# Designing a minibinder for an Adineta ricciae VCBS repeat protein

The target is a VCBS repeat-containing protein from Adineta ricciae, possibly a single domain of it.

Target sequence: MLYSSDYSPQSLAMGDFNNDNLMDITTANYNNDNIDIYFGYGNGTFYLNNITLETGSQTKPYAIAVGMFNNDTFLDIIVVNYGSNNVGIFLGYGDGSFMDMKVFAIGYGSLPFSILPGHFNNDQMLDFVVANEGTDNLKIFLQTC

Starting binder: SMSYEEIEELGEEIAELVAKLANDPDFEFVVNPEPGGFGEIEAVGGFEEIYAKLRRFAEAKSELAHEIFN

Structure prediction before any mutation:
């Protein structure tokens, strides 16, 4: 797998983004203000034609995860943007393509560095927790709809 | 470094702890209601174990990413 000499993904997550039952990989590219999606062949190798989605100038995406954040069955991508103090969500269409990133503010100076999706209350909606090193706290985001 | 499966197991451990924290009637926290689909809870104490595990979780994913793409 070939990547640019100055790029080293800061984080990764795996899932099936095009519903072919083969594991795919997504990377948070801190230095490039984007994420990549690599589609798997099912043997540990990936298609050369990865998708790159922009997170915005100086967002510095640091951690990335996957989950189903709306009421469809398509896997979505969630990223914490260390440089811009927000969360980005790319809703998946199930065919390997994604909506433009939805942005949720965390707070000034938060410097989010870790994110974990999960079910943290009894409503079956997918939630997430973020750890912030700038403010030295946790924020738990409970999905309300 | 940890395998992706081991990282996911750590994630499940953390999620269980977060759920216990979020549902503890004796736990001190601040609710910051937000429009747009997510309500927010800010932990004001008792979260140090979860925070440390979330740092380990992020570090493990970073190490694995560097191994795969280096």
């Amino acid at each position: 797998m070939l990547y640019s000499s100055d790029y080293s993904p800061q984080s990764l997550a795996m899932g099936d983004f095009n519903n072919d039952n083969l594991m795919d990989i997504t990377t948070a590219n801190y230095n490039n203000d984007n994420i990549d999606i690599y589609f798997g062949y099912g043997n540990g190798t990936f298609y050369l034609n990865n998708i790159t989605l922009e997170t915005g100038s100086q967002t510095k995406p640091y951690a990335i995860a996957v989950g189903m954040f709306n009421n469809d069955t398509f896997l979505d991508i969630i990223v914490v943007n260390y440089g811009s103090n927000n969360v980005g969500i790319f809703l998946g269409y199930g065919d390997g393509s994604f909506m433009d990133m939805k942005v949720f503010a965390i707070g000034y100076g938060s410097l989010p560095f870790s994110i974990l999706p999960g079910h943290f209350n009894n409503d079956q909606m997918l939630d997430f927790v973020v750890a912030n090193e700038g403010t030295d706290n946790l924020k738990i985001f409970l999905q309300t709809c | 470094s940890m395998s992706y499966e081991e990282i996911e197991e750590l994630g499940e451990e953390i999620a269980e702890l977060v759920a216990k924290l979020a549902n503890d009637p004796d736990f001190e926290f601040v609710v910051n209601p937000e429009p747009g689909g997510f309500g927010e809870i800010e932990a004001v104490g008792g979260f140090e174990e979860i925070y440390a595990k979330l740092r380990r979780f992020a570090e493990a994913k970073s190490e694995l990413a560097h191994e795969i793409f280096n």

All structures and binding outcomes here are computed predictions, not measurements.

## Variant 1

Q: What do I41M and K61V do to the starting binder?

A: The variant scores level with the start, which remains the current lead. In the binder's second strand, M41 keeps the backbone hydrogen bond to target I140 and the contact with L142. In the second helix, V61 trades hydrogen bonds to the target's L12 and I64 backbone for contact with S11 and L12.

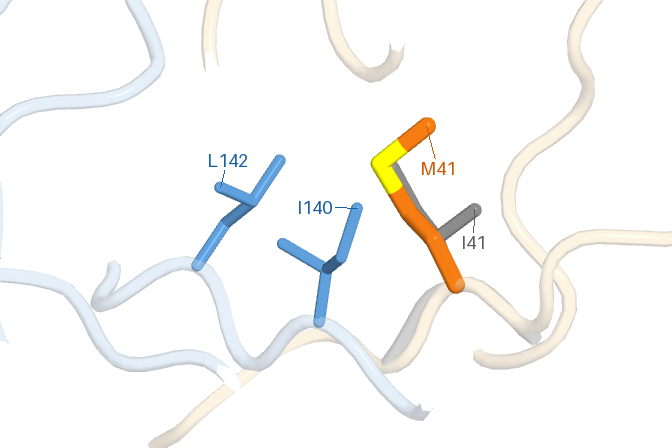
I41M beside target I140 and L142, with the old side chain gray, the new one orange and target residues blue. Dashes in these pictures mark polar contacts in a single prediction; only those that persist from model to model count as bonds in the text.

## Variant 2

Q: How does the binder fare with Y4A and V18F in its first helix?

A: It is a poorer predicted binder, and both mutations are dropped. Y4 lies against target L12, A13 and M14 and hydrogen-bonds to the M14 backbone, whereas alanine merely contacts M14. F18 keeps target F120 and I140 but loses V129, and binder A19 and N23 lose hold of F120. The lost tyrosine, the added bulk or both may be responsible.

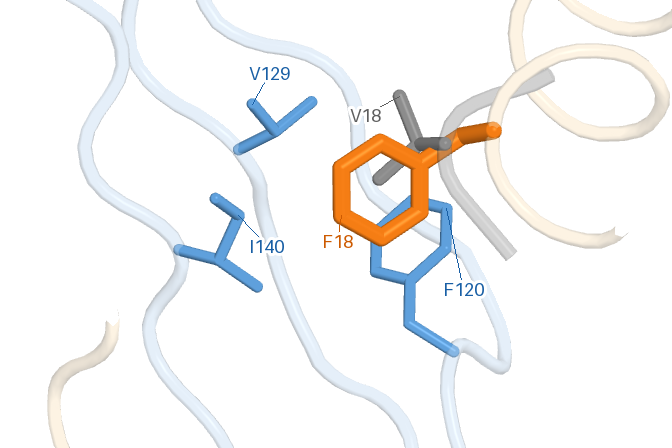
V18F with target F120, V129 and I140.

## Variant 3

Q: Do H66Q and N70Y, near the binder's C-terminus, matter?

A: The score is about the same, so the current lead stays. H66 grazes target S8, and glutamine grazes S8 and P9. Neither residue at position 70 makes lasting contact.

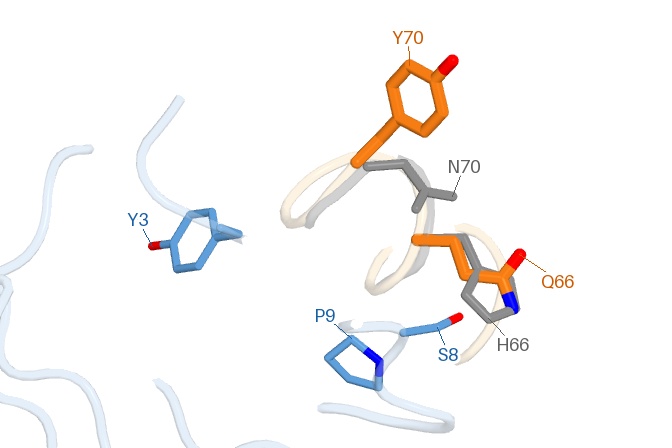
H66Q and N70Y with target Y3, S8 and P9.

## Variant 4

Q: What follows from G37V in a loop and E40K in the second strand?

A: The modelled interaction holds steady, and neither is adopted. V37 retains a backbone hydrogen bond to target T144 but loses the backbone-to-backbone one. The charge reversal at 40 removes a salt bridge to target K139 while preserving contact with F141, suggesting that the bridge is dispensable.

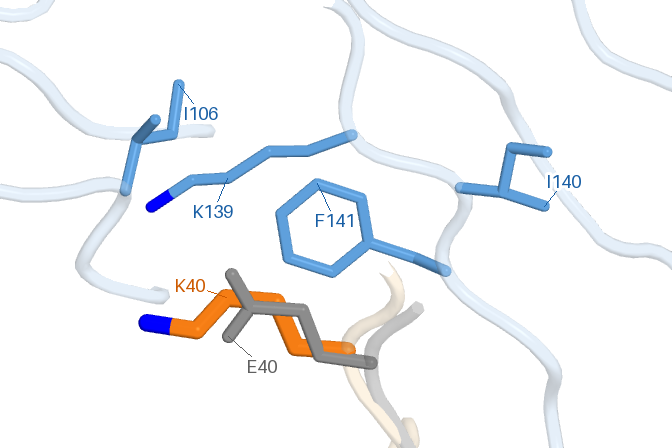
E40K with target I106, K139, I140 and F141.

## Variant 5

Q: What about E42Y in the second strand and Y51N in the second helix?

A: The variant ties with the current lead and is set aside. Y42 stays against target K139 but loses the hydrogen bond to N137. The small N51 gives up tyrosine's broad contact around target F113, A131 and L138, and hydrogen-bonds to the backbone of N137 instead of N132. The contacts do not explain why this costs so little.

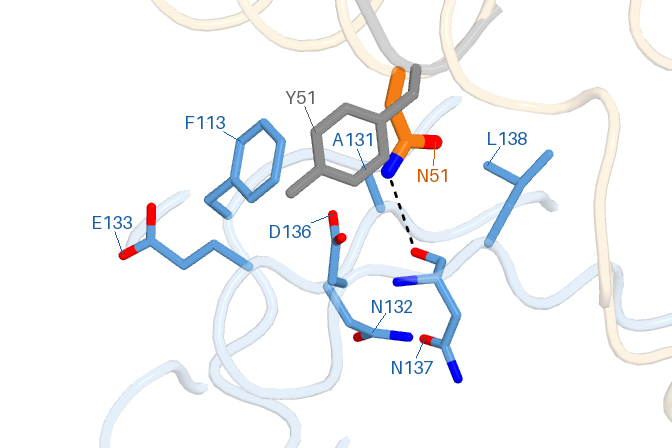
Y51N with target F113, A131, N132, E133, D136, N137 and L138.

## Variant 6

Q: How do G39K and I41L, both in the second strand, perform?

A: This is a better predicted binder and becomes the current lead. Backbone pairing with target L142 and I140 persists, and L41 contacts L142 as isoleucine does. Binder F29 gains contact with target I140, while binder Y51 loses D136 and L138. Replacing flexible glycine may steady the strand, or leucine may fit better, but neither mutation is tested alone.

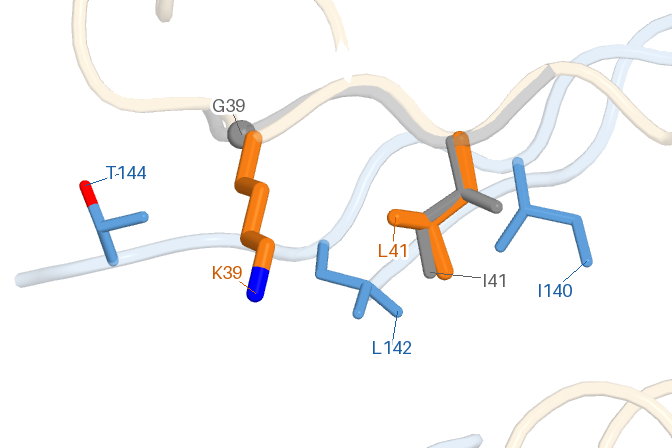
I41L and G39K with target I140, L142 and T144.

## Variant 7

Q: What happens with A22V and I68Y, one in each helix?

A: The score barely moves, and the current lead is retained. V22 rests against target F120 and I140, which alanine only skims. Y68 settles against target I25 and F46, where isoleucine lightly brushes L12, M14 and I25. Extra hydrophobic contact brings no predicted gain here.

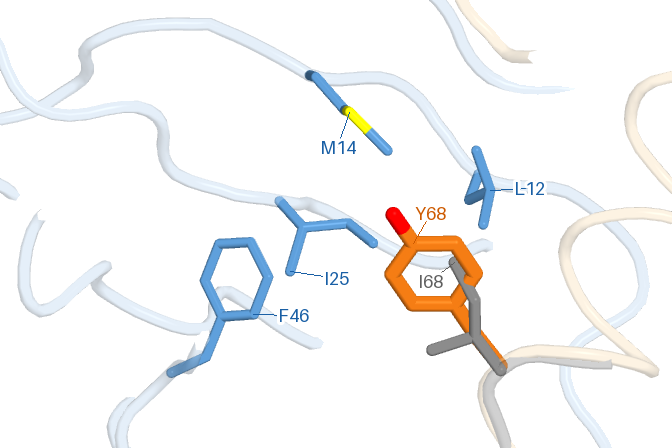
I68Y with target L12, M14, I25 and F46.

## Variant 8

Q: What is the effect of E40I and R55K?

A: The variant is comparable by the score and is not kept. Salt bridges to target K139 and E133 both disappear. However, I40 still lies against target K139 and F141, and K55, in the second helix, against F113, so nonpolar contact may suffice.

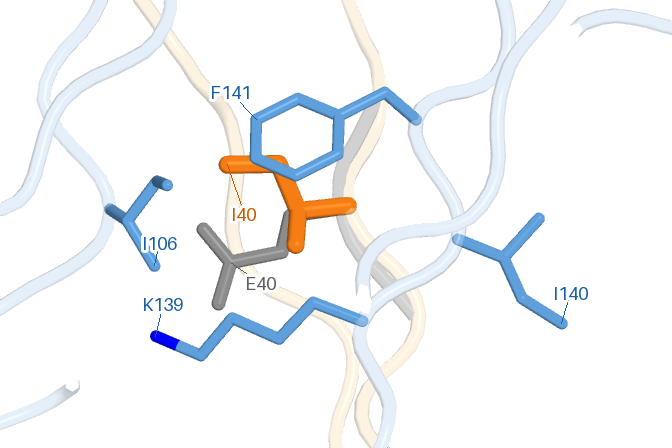
E40I with target I106, K139, I140 and F141.

## Variant 9

Q: Do A19V in the first helix and E34N in a loop change anything?

A: Predicted binding is similar, leaving the current lead in place. Valine contacts target F120 as alanine does. N34 just reaches target F141, while E34 has no stable partner.

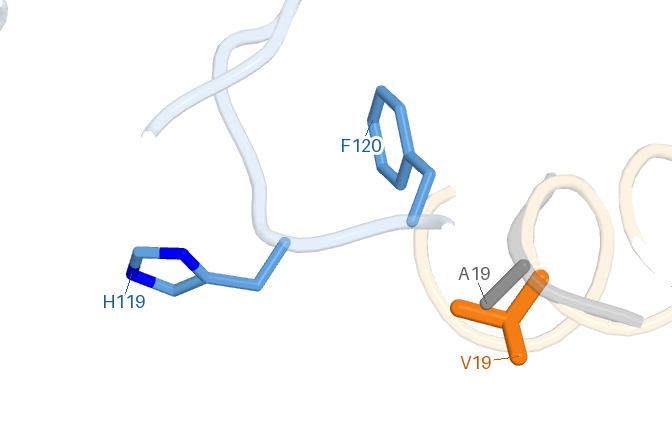
A19V with target H119 and F120.

## Variant 10

Q: What comes of E42D together with F57R in the second helix?

A: The modelled interaction gets much weaker, and the pair is discarded. D42 swaps a hydrogen bond to target N137 for a salt bridge with K139. R57 still contacts target L116 and hydrogen-bonds to the I115 backbone, but puts a charge where an aromatic ring met leucine. Binder E40 loses target K139, and binder A58 loses S114. Since variant 5 tolerates losing the N137 bond, F57R is the likelier cause, though it is not isolated.

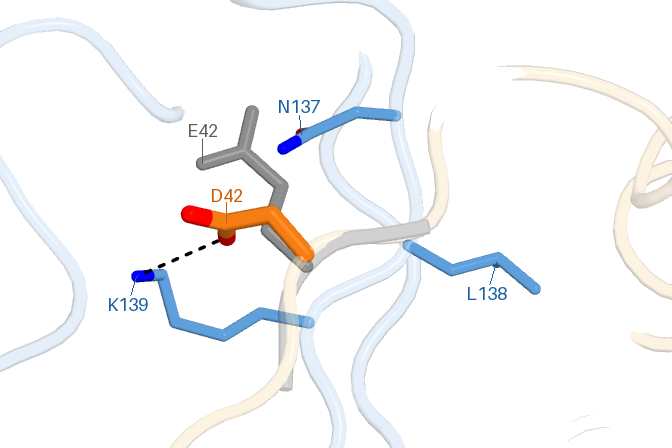
E42D with target N137, L138 and K139.

## Variant 11

Q: How does the second strand take K39I and A43M?

A: The variant scores alongside the current lead without replacing it. Both positions keep their backbone pairing, while I39 adds contact with target T144 and M43 with L138 and I140. Lysine itself seems unnecessary at 39.

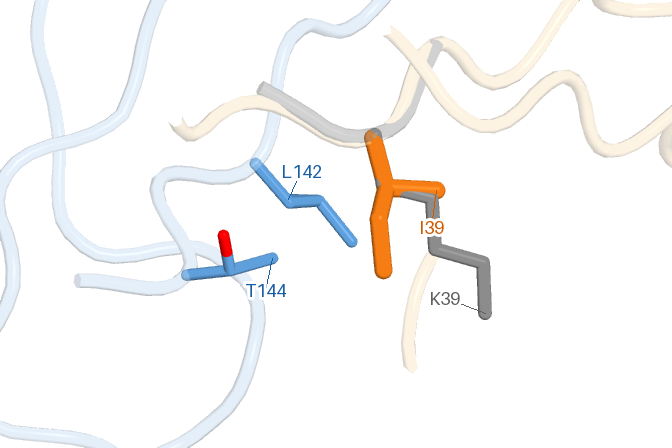
K39I with target L142 and T144.

## Variant 12

Q: What do the loop mutations N32Y and P35E bring?

A: The variant scores above the current lead and takes its place. Y32 only brushes target K139, which asparagine does not steadily reach, and E35 loses proline's faint touch on target F104. Binder E34 gains a hydrogen bond to target T144. The benefit may come from a reshaped loop, and cannot be assigned to either mutation.

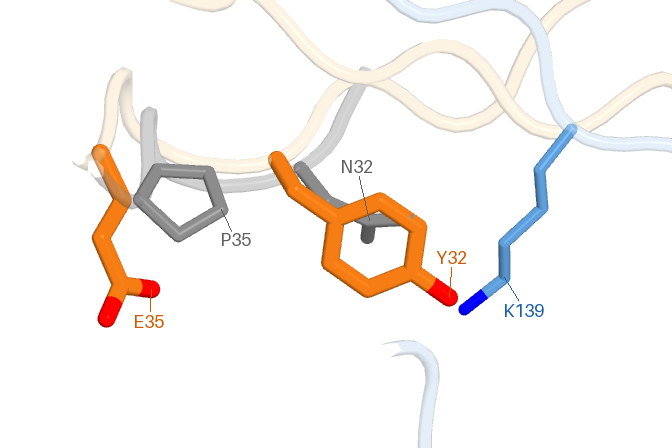
P35E and N32Y with target K139.

## Variant 13

Q: How do R55M and K61L in the second helix compare?

A: They are on a par with the current lead by the score and are not retained. M55 keeps target F113 without the E133 salt bridge. L61 loses the bonds to the target's L12 and I64 backbone and only skims S11 and L12. As in variant 1, lysine's hydrogen bonds appear optional.

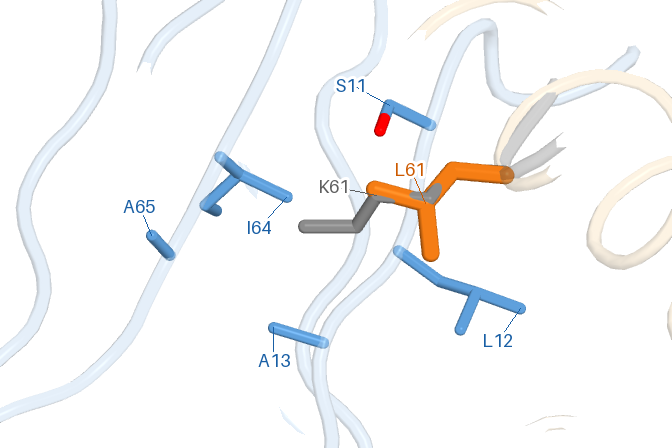
K61L with target S11, L12, A13, I64 and A65.

## Variant 14

Q: Where do V18A and K39L leave the design?

A: Predicted binding is essentially unchanged, and so is the current lead. A18 keeps target F120 and V129 but loses I140, and L39 preserves backbone pairing with target L142. A smaller side chain thus seems acceptable at 18.

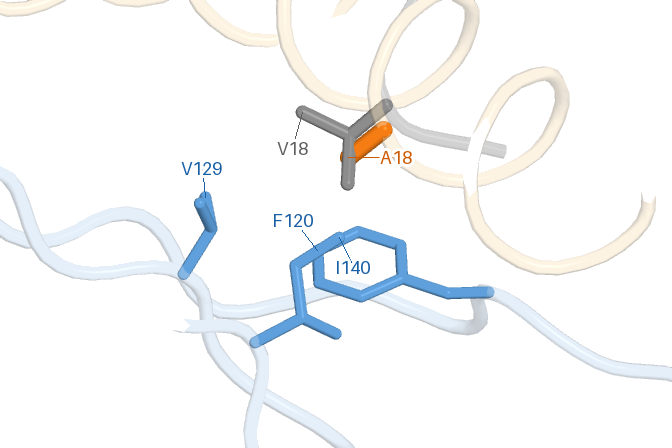
V18A with target F120, V129 and I140.

## Variant 15

Q: What results from A19W and R55Q?

A: The variant is about an equal predicted binder and is passed over. W19 keeps contact with target F120 and adds a hydrogen bond to N122, suggesting room for a large ring. Q55 retains target F113 but not the E133 salt bridge.

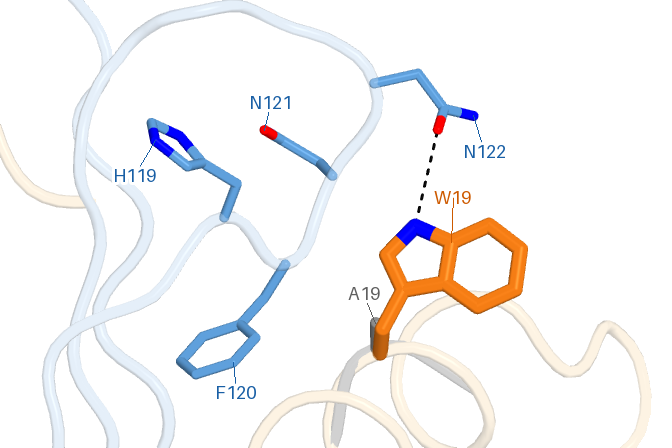
A19W with target H119, F120, N121 and N122.

## Variant 16

Q: How does Y51Q with N70T turn out?

A: The modelled interaction is about as strong, and the current lead stands. Q51 loses tyrosine's contact with target A131 but keeps F113 and hydrogen-bonds to the N132 and N137 backbone. Polar bonding may offset the missing ring. T70, like asparagine, stays unengaged.

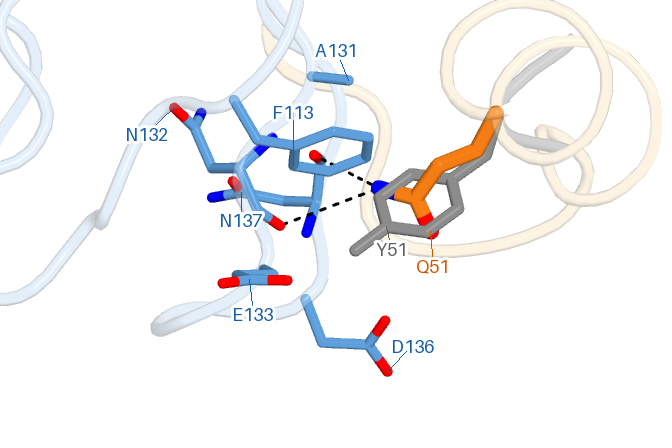
Y51Q with target F113, A131, N132, E133, D136 and N137.

## Variant 17

Q: What do R55L and N70G do?

A: The score shows no real difference, and neither is carried forward. L55 lies against target F113 with no bridge to E133, like every replacement tried there. G70 barely reaches target S8, where asparagine has no steady contact.

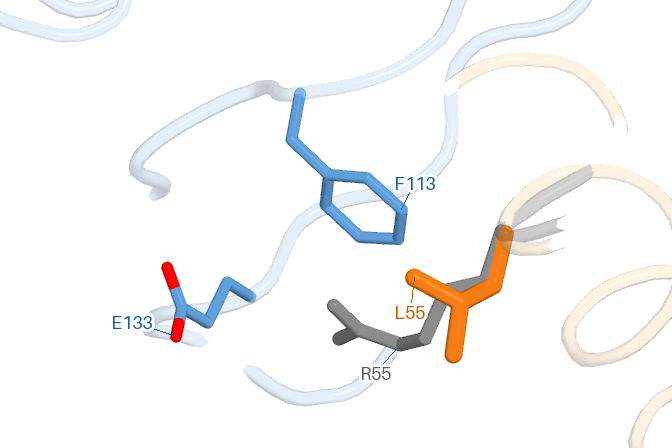
R55L with target F113 and E133.

## What the target wants

Variant 12 is the best design overall. It carries N32Y, P35E, G39K and I41L, and is far superior to the start by the score, with a confidently predicted interface.

Final binder: SMSYEEIEELGEEIAELVAKLANDPDFEFVVYPEEGGFKELEAVGGFEEIYAKLRRFAEAKSELAHEIFN

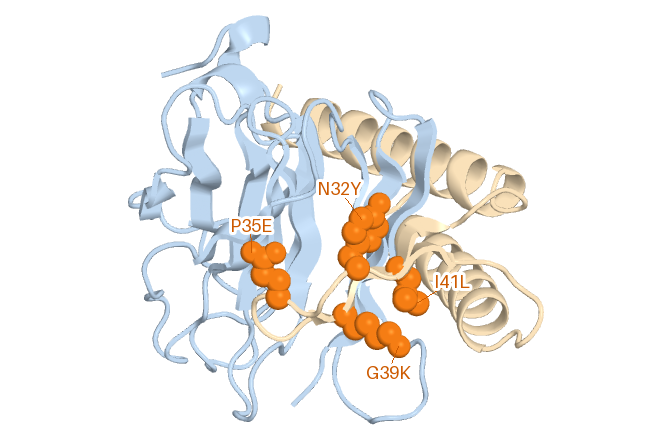
The final complex, with the target pale blue, the binder pale orange and side chains that differ from the start as orange spheres.

The predictions favor a binder strand whose positions 39, 41 and 43 pair with the backbone of target L142, I140 and L138. Lysine, isoleucine or leucine serves at 39, alongside leucine at 41. The neighboring loop does best with Y32 and E35 together.

Hydrophobic side chains carry much of the remaining interface. The models favor keeping binder Y4 against target L12 to M14, a small residue at 18 by target F120 and V129, and binder F57 against target L116. Binder F38, near target F128 and F141, and binder F69, near target P9 and I25, also make broad contact but are never varied.

Salt bridges from binder positions 40 and 55 appear optional, as does the ring at 51, and added bulk at 19, 22, 43 or 68 earns no predicted gain. The combinations to avoid are Y4A with V18F and, above all, E42D with F57R, which places a charge against a hydrophobic part of the target.